Reshaping an antibody Fv against the thiamine biosynthesis protein ThiS

The surface that this antibody covers on ThiS, from bacterium B17, has two parts. One is a largely hydrophobic patch of beta strands with charged residues around its rim, and it lies under the light chain (LC). The other is the C-terminal tail, where a phenylalanine is followed by alanines and glycines that offer little besides their backbone, and it lies mostly against the heavy chain (HC).

The target sequence is: MKLVVNGNQYEHNGEGTISSLLGELQIECTKAAVMVNDSVVKRDQHSSAGLKPGDRVEILTFAAGG

The starting design is: VH: QVQLQQPGAELVQPGTSVRLSCKASGYTFTDYAMHWVKQRPGQGLEWIGEINPDSGNTNYNEKFKTKATLTVDKSSSTAYMQLSSLTSEDSAVYYCTRSDKLGRFFPYWGQGTLVTVSA VL: DIQMTQSPASLSASVGETVTITCRASGNVGLYLAWYQQKQGKSPQLLVYNLDFLADGVPSRFSGSESGTQYSLKINSLQPEDFGSYYCQHYRSGRWTFGSGTKLELK

The predicted pose of the binder on its target:
């Protein structure tokens, strides 16, 4: 399905859950915060929450150097 | 260990300018945005602006566009903020703070410089 | 610009109590929210980033949450070291705006 991930067109080829999207992107599920269509999706819902074609997904991770 | 070193205090006269320094260590200086924050005594925090140390590009809070000028010296890993045309409203603690790698929140703070503009 | 209205401005509580500090945003800041603690005479310290992630070394008695445009910091079982000022901050769309602050005083 086609998504918009962090402002970019993205073709998701997995199960259509947030967890499957994070796995496809090689992002650790426990370290990601996710919004779908500007609504926060809590981490305990990432494996059950369904994505739809055209969904806007924002994925935030911690990226501190030092 | 990330460190941001600021002078403790500056005493200045009205109508003059002052340049505040923030010496960074423990990381690659050009990889992270540097931000500046104002706190008047007994009051809250105000964001002044940011500078990308690699490009020198700045982004200012509109309130501070004519008050503050942000620069860097890459060779000494030092960020600077110049405050111009000082008044009593400028008496405050000024913090430098480093963003996370994506330029969002502030995990590292200097100890702040207390600027006192004498009457 | 999205404004952050923080409440209460001050709060007194006893050791062992649970308190909640709130920020109301004038628009949707989503996940782009942090909380800072500032003890008297010290620099602010990051407590919570990206809505509900605890910064390193922050005890699990702290938690962040949201409901619509209202954002909350909850402190369970207050300890003596928790007194000080607390600030929310959004960082959405190239803007950084702090809340007005909450001064937490232990009884």
């Amino acid at each position: 399905m086609k998504l918009v991930v962090n402002g970019n067109q993205y073709e998701h080829n997995g199960e259509g859950t947030i967890s499957s999207l994070l796995g496809e992107l090689q992002i650790e599920c426990t370290k990601a915060a996710v919004m779908v269509n500007d609504s926060v999706v809590k981490r305990d819902q990432h494996s059950s929450a369904g994505l739809k074609p055209g969904d806007r997904v924002e994925i935030l991770t911690f990226a501190a150097g030092g | 260990q990330v460190q941001l070193q600021q002078p403790g205090a500056e005493l200045v006269q009205p109508g003059t300018s002052v340049r505040l320094s923030c010496k960074a260590s423990g990381y690659t200086f050009t990889d992270y945005a540097m931000h500046w924050v104002k706190q008047r005594p007994g009051q809250g925090l105000e964001w002044i602006g940011e500078i990308n140390p690699d490009s020198g590009n700045t982004n200012y809070n509109e309130k501070f566009k004519t008050k503050a000028t942000l620069t860097v010296d890459k060779s000494s890993s030092t960020a600077y903020m110049q405050l111009s045309s000082l008044t009593s409203e400028d008496s405050a603690v000024y913090y430098c703070t480093r963003s996370d790698k994506l330029g969002r929140f502030f995990p590292y703070w200097g100890q702040g410089t207390l600027v006192t503009v004498s009457a | 610009d999205i404004q952050m209205t923080q409440s209460p401005a001050s709060l007194s509580a006893s050791v062992g109590e649970t308190v909640t500090i709130t920020c109301r945003a004038s628009g949707n800041v989503g996940l782009y929210l942090a909380w800072y603690q500032q003890k008297q005479g010290k620099s602010p310290q990051l407590l919570v980033y990206n809505l509900d992630f605890l910064a390193d070394g922050v005890p699990s008695r702290f938690s962040g949450s949201e409901s619509g445009t209202q954002y909350s910091l909850k402190i369970n079982s207050l300890q003596p070291e928790d007194f000080g000022s607390y600030y929310c901050q959004h960082y959405r769309s190239g803007r950084w705006t702090f809340g007005s602050g909450t001064k937490l005083e232990l009884k």

Every structure and every effect on binding described here is computed by modelling, not measured. Each step applies one or more swaps to the baseline, the best design so far, and is judged against it. Antibody residues carry the label HC or LC, and unlabelled residues belong to ThiS. Numbering runs sequentially along each chain and follows no antibody scheme.

Step 1. Swapping HC Arg104 to Tyr and HC Phe105 to Pro, both in CDR-H3, increases predicted affinity. The arginine only grazes Leu60, and the tyrosine has no lasting contact in this model. The proline rests against Phe62, as the phenylalanine did. The gains appear nearby, where HC Asp100 now meets Phe62 and HC Pro107 meets Phe62 and Ala64. Proline restricts the backbone, so the loop may be settling into a shape that suits the tail, although neither swap can be credited alone. Both enter the baseline.

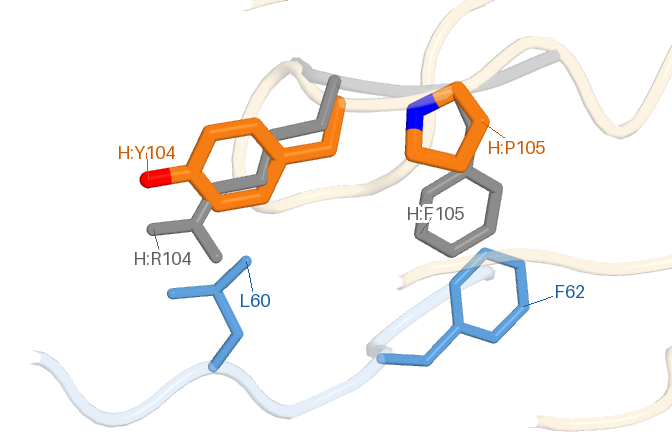
HC Arg104 to Tyr and HC Phe105 to Pro are shown near Leu60 and Phe62, with old side chains in gray, new ones in orange and target residues in blue. Dashes in these pictures mark polar contacts in a single prediction; the text goes by what most predictions agree on, which may be fewer bonds.

Step 2. With HC Tyr104 to Phe and LC Gly30 to Pro, predicted affinity decreases sharply. The complex can no longer be modelled reliably, so there are no new contacts to read. In the baseline, the tyrosine makes no lasting contact and the CDR-L1 glycine just brushes Met35 and Val40. Replacing the most flexible residue with the most constrained could distort that loop, but the lost tyrosine hydroxyl may matter too. Neither swap is kept.

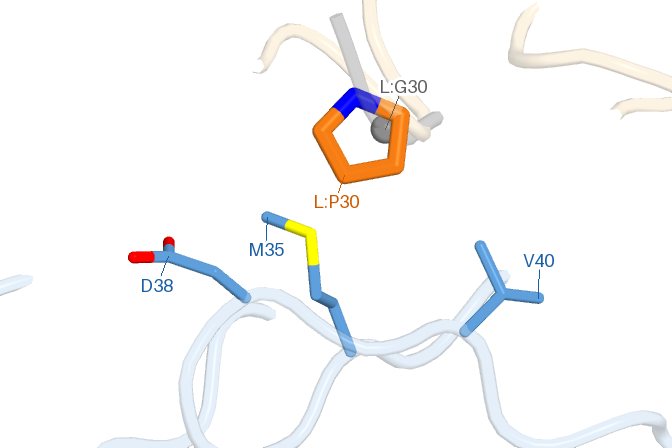
LC Gly30 to Pro is shown with Met35, Asp38 and Val40.

Step 3. HC Ser55 to Asn and HC Leu102 to Tyr together raise predicted affinity. HC position 55, in CDR-H2, stays clear of the target with either side chain. In CDR-H3, the leucine has only glancing contact with Thr61 and Ala63, whereas the tyrosine lies against Thr61 and Phe62. HC Arg98 also gains a hydrogen bond to the Ala64 backbone, and HC Tyr108 closes in on that alanine. A broad ring covering the base of the tail is a plausible explanation, though the tyrosine is not tested alone. Both swaps are carried forward.

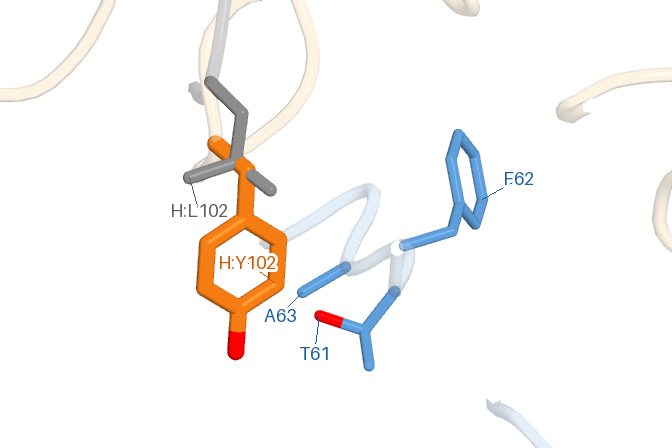
HC Leu102 to Tyr is shown beside Thr61, Phe62 and Ala63.

Step 4. The single swap LC Leu31 to Ile brings an increase in predicted affinity. Before and after, this CDR-L1 side chain sits on the hydrophobic patch formed by Ala33, Val34, Met35, Val40 and Leu60, so the contacts alone do not explain the gain. Isoleucine has the same size as leucine but branches closer to the backbone, which may give a snugger fit to the strands. It joins the baseline.

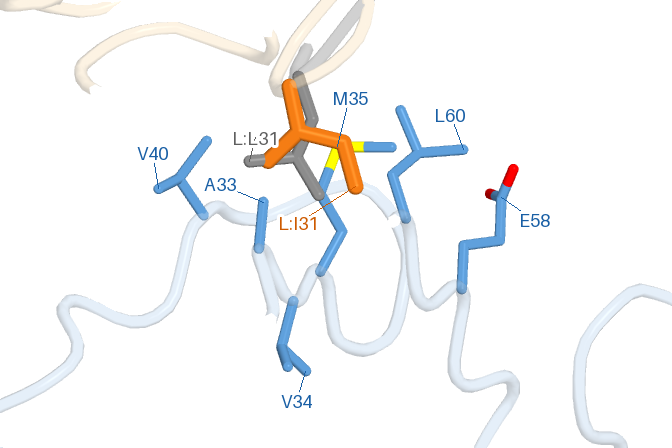
LC Leu31 to Ile is shown among Ala33, Val34, Met35, Val40, Glu58 and Leu60.

Step 5. Changing HC Asp100 to Glu and LC Phe53 to Tyr lowers predicted affinity. The CDR-L2 tyrosine keeps the phenylalanine's contacts with Lys31, Ala32, Ala33 and Arg43, reaches Thr30, and adds hydrogen bonds to Arg43 and the Ala32 backbone. The longer glutamate in CDR-H3 still touches Phe62 but lacks the aspartate's hydrogen bond to the Ala63 backbone. HC Arg98 also loses its bonds to Ala64 and Gly65, and HC Val2 parts from Gly66. A looser tail seems to outweigh the new bonds, and the baseline stands.

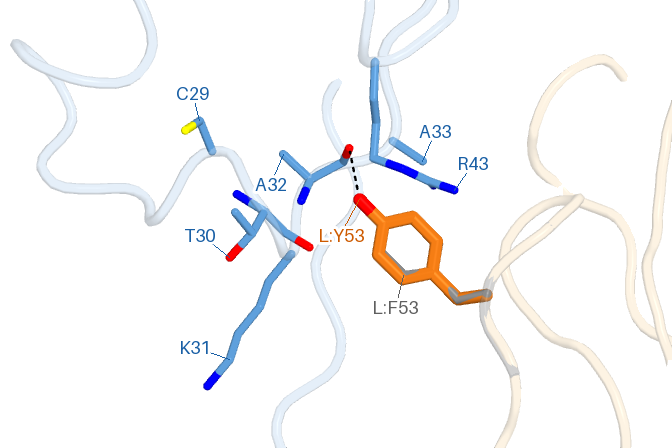
LC Phe53 to Tyr is shown with Arg43 and the stretch from Cys29 to Ala33.

Step 6. The swaps are HC Arg98 to Ser, HC Pro105 to Phe and LC Asp52 to Ala, and predicted affinity decreases steeply. The short serine makes neither of the arginine's hydrogen bonds to the Ala64 and Gly65 backbone, and the alanine gives up the salt bridge to Arg43. The restored phenylalanine still meets Phe62. HC Tyr102 picks up Ala63, but HC Asp100 and HC Lys101 lose their hydrogen bonds to it, and HC Val2 leaves Gly66. With polar anchors gone from both chains, the cost cannot be assigned to one swap. All are discarded.

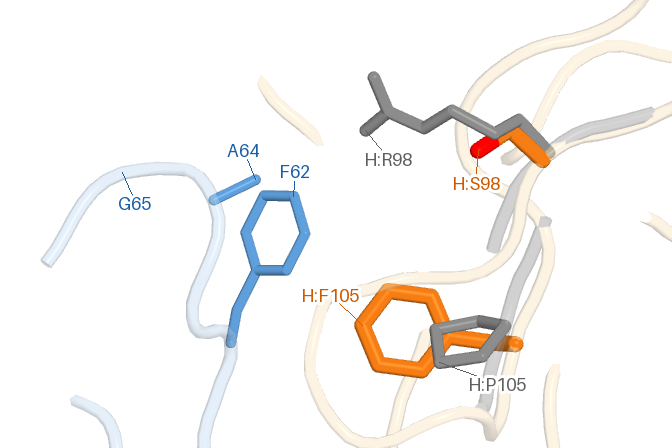
HC Arg98 to Ser and HC Pro105 to Phe are shown with Phe62, Ala64 and Gly65.

Step 7. LC Asn28 to Arg leaves predicted affinity essentially unchanged. The CDR-L1 asparagine forms a hydrogen bond with the Asp38 backbone, while the arginine leans against Asp38 without forming a salt bridge. One modest contact appears to replace another, so an opposite charge nearby is no guarantee of a gain. The baseline keeps its asparagine.

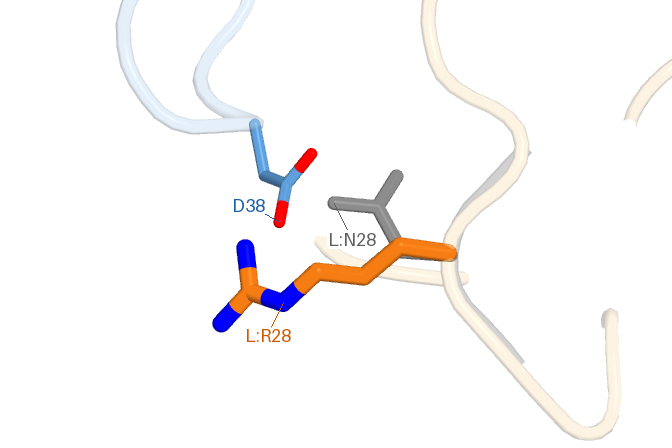
LC Asn28 to Arg is shown next to Asp38.

Step 8. Combining HC Arg98 to Ser, HC Tyr104 to Leu and LC Leu51 to Gln produces a large decrease in predicted affinity. No dependable binding arrangement emerges. In the baseline, the arginine holds the tail backbone, the tyrosine by now rests on Leu60, and the CDR-L2 leucine covers Val40. The swaps remove a hydrogen bond donor, take away a ring and put a polar group by a hydrophobic residue, and any of these could contribute. None is retained.

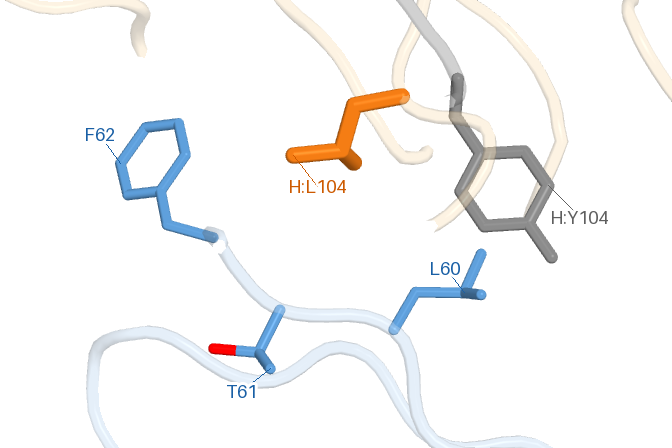
HC Tyr104 to Leu is shown with Leu60, Thr61 and Phe62.

Step 9. After HC Asp100 to Thr, LC Asn28 to Phe and LC Ile31 to Leu, predicted affinity falls a long way. The threonine touches Phe62, Ala63 and Ala64 but, like the glutamate in step 5, makes no hydrogen bond to the Ala63 backbone. The phenylalanine trades the bond to Asp38 for contact with Met35 and Asp38. The leucine covers the same patch as the isoleucine, yet undoes the favorable swap of step 4. HC Tyr102 gains Ala63, while HC Pro107 and HC Tyr108 lose Ala64 and LC Tyr32 loses Met35. The added contacts apparently cannot repay these losses, and the baseline is unchanged.

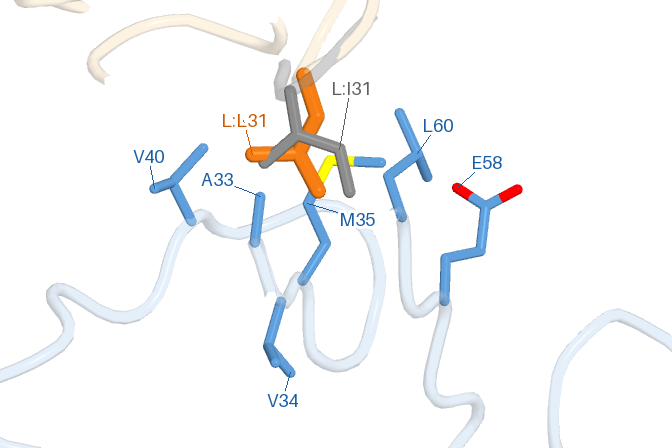
LC Ile31 to Leu is shown among Ala33, Val34, Met35, Val40, Glu58 and Leu60.

Step 10. Swapping HC Asp31 to Asn and HC Ala33 to Asn in CDR-H1, along with HC Asp54 to Glu in CDR-H2, increases predicted affinity. None of these positions holds a contact with ThiS before or after, so the contacts offer no explanation. An indirect effect on loop shape or overall charge is possible. All three swaps pass into the baseline.

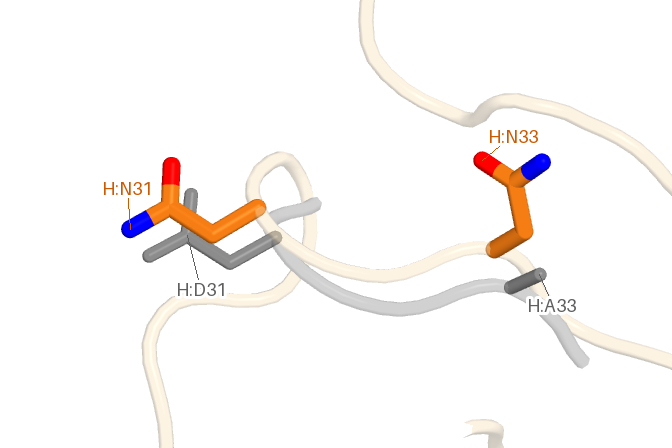
HC Asp31 to Asn and HC Ala33 to Asn are shown, with no target residue close enough to be drawn.

Step 11. HC Tyr32 to Glu with LC Phe53 to Trp decreases predicted affinity greatly. The model cannot place this variant on ThiS with any certainty. In the baseline, the CDR-H1 tyrosine lies against Gly65, and the phenylalanine fits against Lys31, Ala32, Ala33 and Arg43. Glutamate offers no flat face to the glycine and may be repelled by the nearby C-terminus, while tryptophan may be too bulky for its site. Both are set aside.

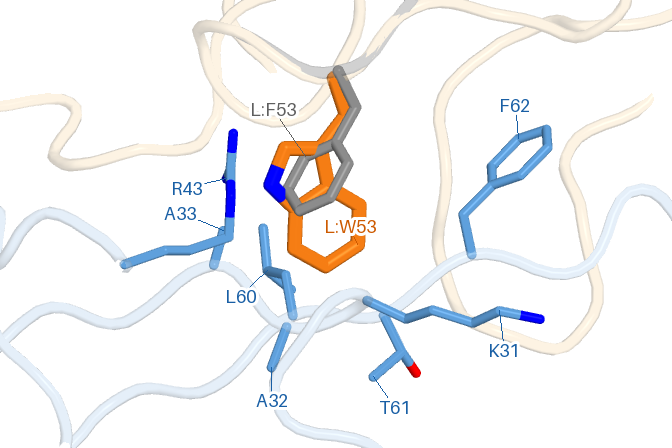
LC Phe53 to Trp is laid onto the baseline's pose, with Lys31 to Ala33, Arg43 and Leu60 to Phe62 drawn.

Step 12. A large drop in predicted affinity follows LC Tyr32 to His and LC Tyr91 to Trp. The CDR-L1 histidine preserves the tyrosine's hydrogen bond to Glu58 and its contact with Leu60, but no longer covers Met35 or nestles against Glu58. In CDR-L3, the tryptophan only skims Leu60, as its predecessor did. HC Tyr102 gains Ala63 and HC Tyr32 loses Gly65. The smaller, more polar histidine may cover the patch less well, or the tryptophan may crowd its neighbors. The baseline keeps both tyrosines.

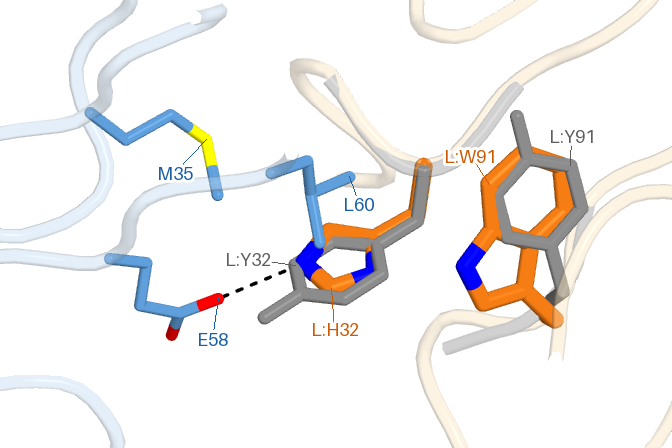
LC Tyr32 to His and LC Tyr91 to Trp are shown with Met35, Glu58 and Leu60.

Step 13. On its own, LC Asp52 to Glu decreases predicted affinity. The aspartate forms a salt bridge with Arg43, whereas the glutamate hardly engages it. The charge is the same, so the extra methylene probably carries the carboxylate out of position. The aspartate stays.

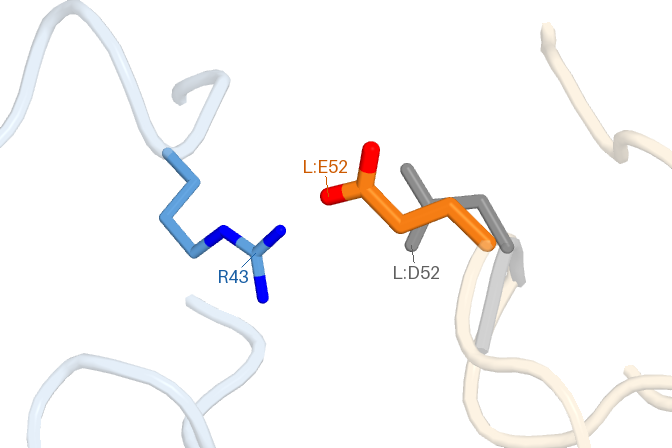
LC Asp52 to Glu is shown beside Arg43.

Step 14. When LC Ile31 goes to Gly, LC Tyr49 to Phe and LC Phe53 to Asp, predicted affinity decreases heavily. The modelled complex is too uncertain to give new contacts. Glycine removes the side chain that fills the hydrophobic patch, and aspartate replaces the ring lying over Ala32 and Ala33 with a small charged group. The framework tyrosine, which touches Phe62, loses only its hydroxyl. Lost hydrophobic coverage is a likely cause, though the swaps are not separated. None is adopted.

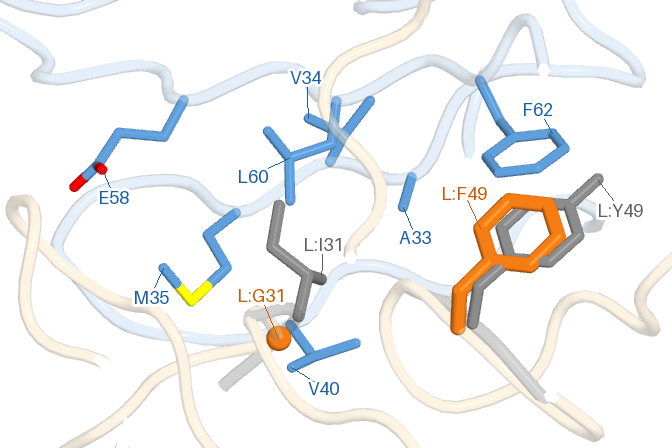
LC Ile31 to Gly and LC Tyr49 to Phe are laid onto the baseline's pose, with Ala33 to Met35, Val40, Glu58, Leu60 and Phe62 drawn.

Step 15. LC Tyr32 to Arg and LC Gly94 to Ser send predicted affinity far below the baseline. No trustworthy model of the complex results. Arginine might in principle pair with Glu58, but it lacks the ring that covers Met35 and Leu60, so this outcome and step 12 both fit a need for a large aromatic there. The CDR-L3 glycine has no lasting contact, although replacing it could alter the loop. The pair is dropped.

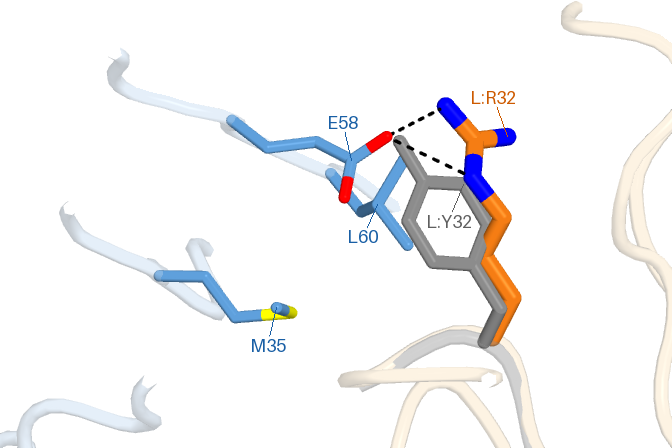
LC Tyr32 to Arg is shown with Met35, Glu58 and Leu60.

Step 16. With HC Tyr108 to Trp and LC Leu51 to Phe, predicted affinity decreases. The CDR-H3 tyrosine rests on Ala64, whereas the tryptophan forms a hydrogen bond with that residue's backbone and reaches Gly66. The phenylalanine touches Val40, just as the leucine does. The contacts reveal no obvious cause, though the larger rings may fit less comfortably. The baseline is retained.

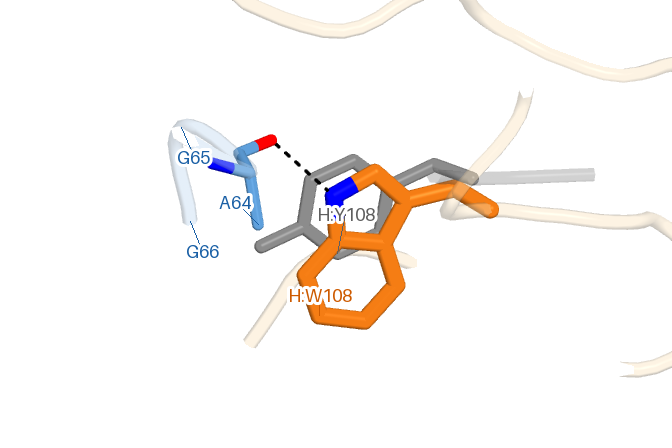
HC Tyr108 to Trp is shown with Ala64, Gly65 and Gly66.

The best design overall is the baseline reached in step 10. It carries HC Asn31, HC Asn33, HC Glu54, HC Asn55, HC Tyr102, HC Tyr104, HC Pro105 and LC Ile31. Its predicted affinity is far higher than that of the starting design, and its interface is modelled with confidence.

Its sequence is: VH: QVQLQQPGAELVQPGTSVRLSCKASGYTFTNYNMHWVKQRPGQGLEWIGEINPENGNTNYNEKFKTKATLTVDKSSSTAYMQLSSLTSEDSAVYYCTRSDKYGYPFPYWGQGTLVTVSA VL: DIQMTQSPASLSASVGETVTITCRASGNVGIYLAWYQQKQGKSPQLLVYNLDFLADGVPSRFSGSESGTQYSLKINSLQPEDFGSYYCQHYRSGRWTFGSGTKLELK

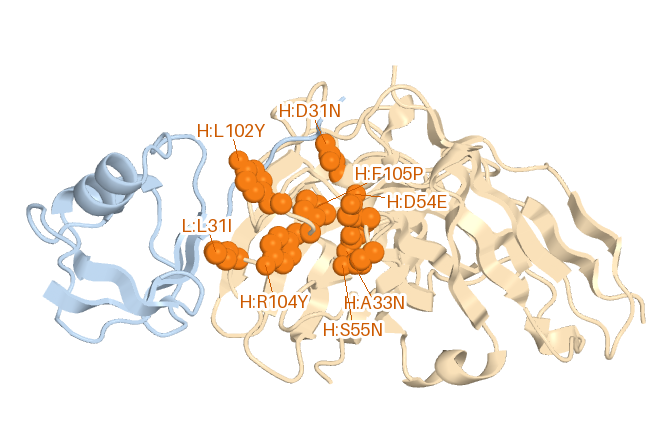
The whole final complex is shown with ThiS in pale blue, the antibody in pale orange and the side chains that differ from the start as orange spheres.

On the strands of ThiS, the predictions favor close hydrophobic coverage. LC position 31 does better with isoleucine than leucine, LC Tyr32 covers Met35 and Leu60 while bonding to Glu58, LC Leu51 meets Val40, and LC Phe53 lies over Lys31 to Ala33. At the rim they favor charges with the right reach, notably aspartate at LC position 52 for Arg43. LC Arg92 pairs with Asp38 and Glu58 but is never varied, and LC position 28 accepts asparagine or arginine.

Along the tail, the predictions favor rings around Phe62, including HC Tyr102, HC Pro105, HC Pro107 and LC Tyr49, with HC Tyr104 on neighboring Leu60. Beyond that point they favor hydrogen bonds to the exposed backbone, made by HC Asp100 and the main chain of HC Lys101 at Ala63, and by HC Arg98 at Ala64 and Gly65.

The models argue against giving up those backbone bonds, lengthening the acid that meets Arg43, replacing the hydrophobic core contacts with small or polar residues, and enlarging rings that already fit. Only the preferences at LC positions 28, 31 and 52 rest on swaps made alone, so the others are less certain.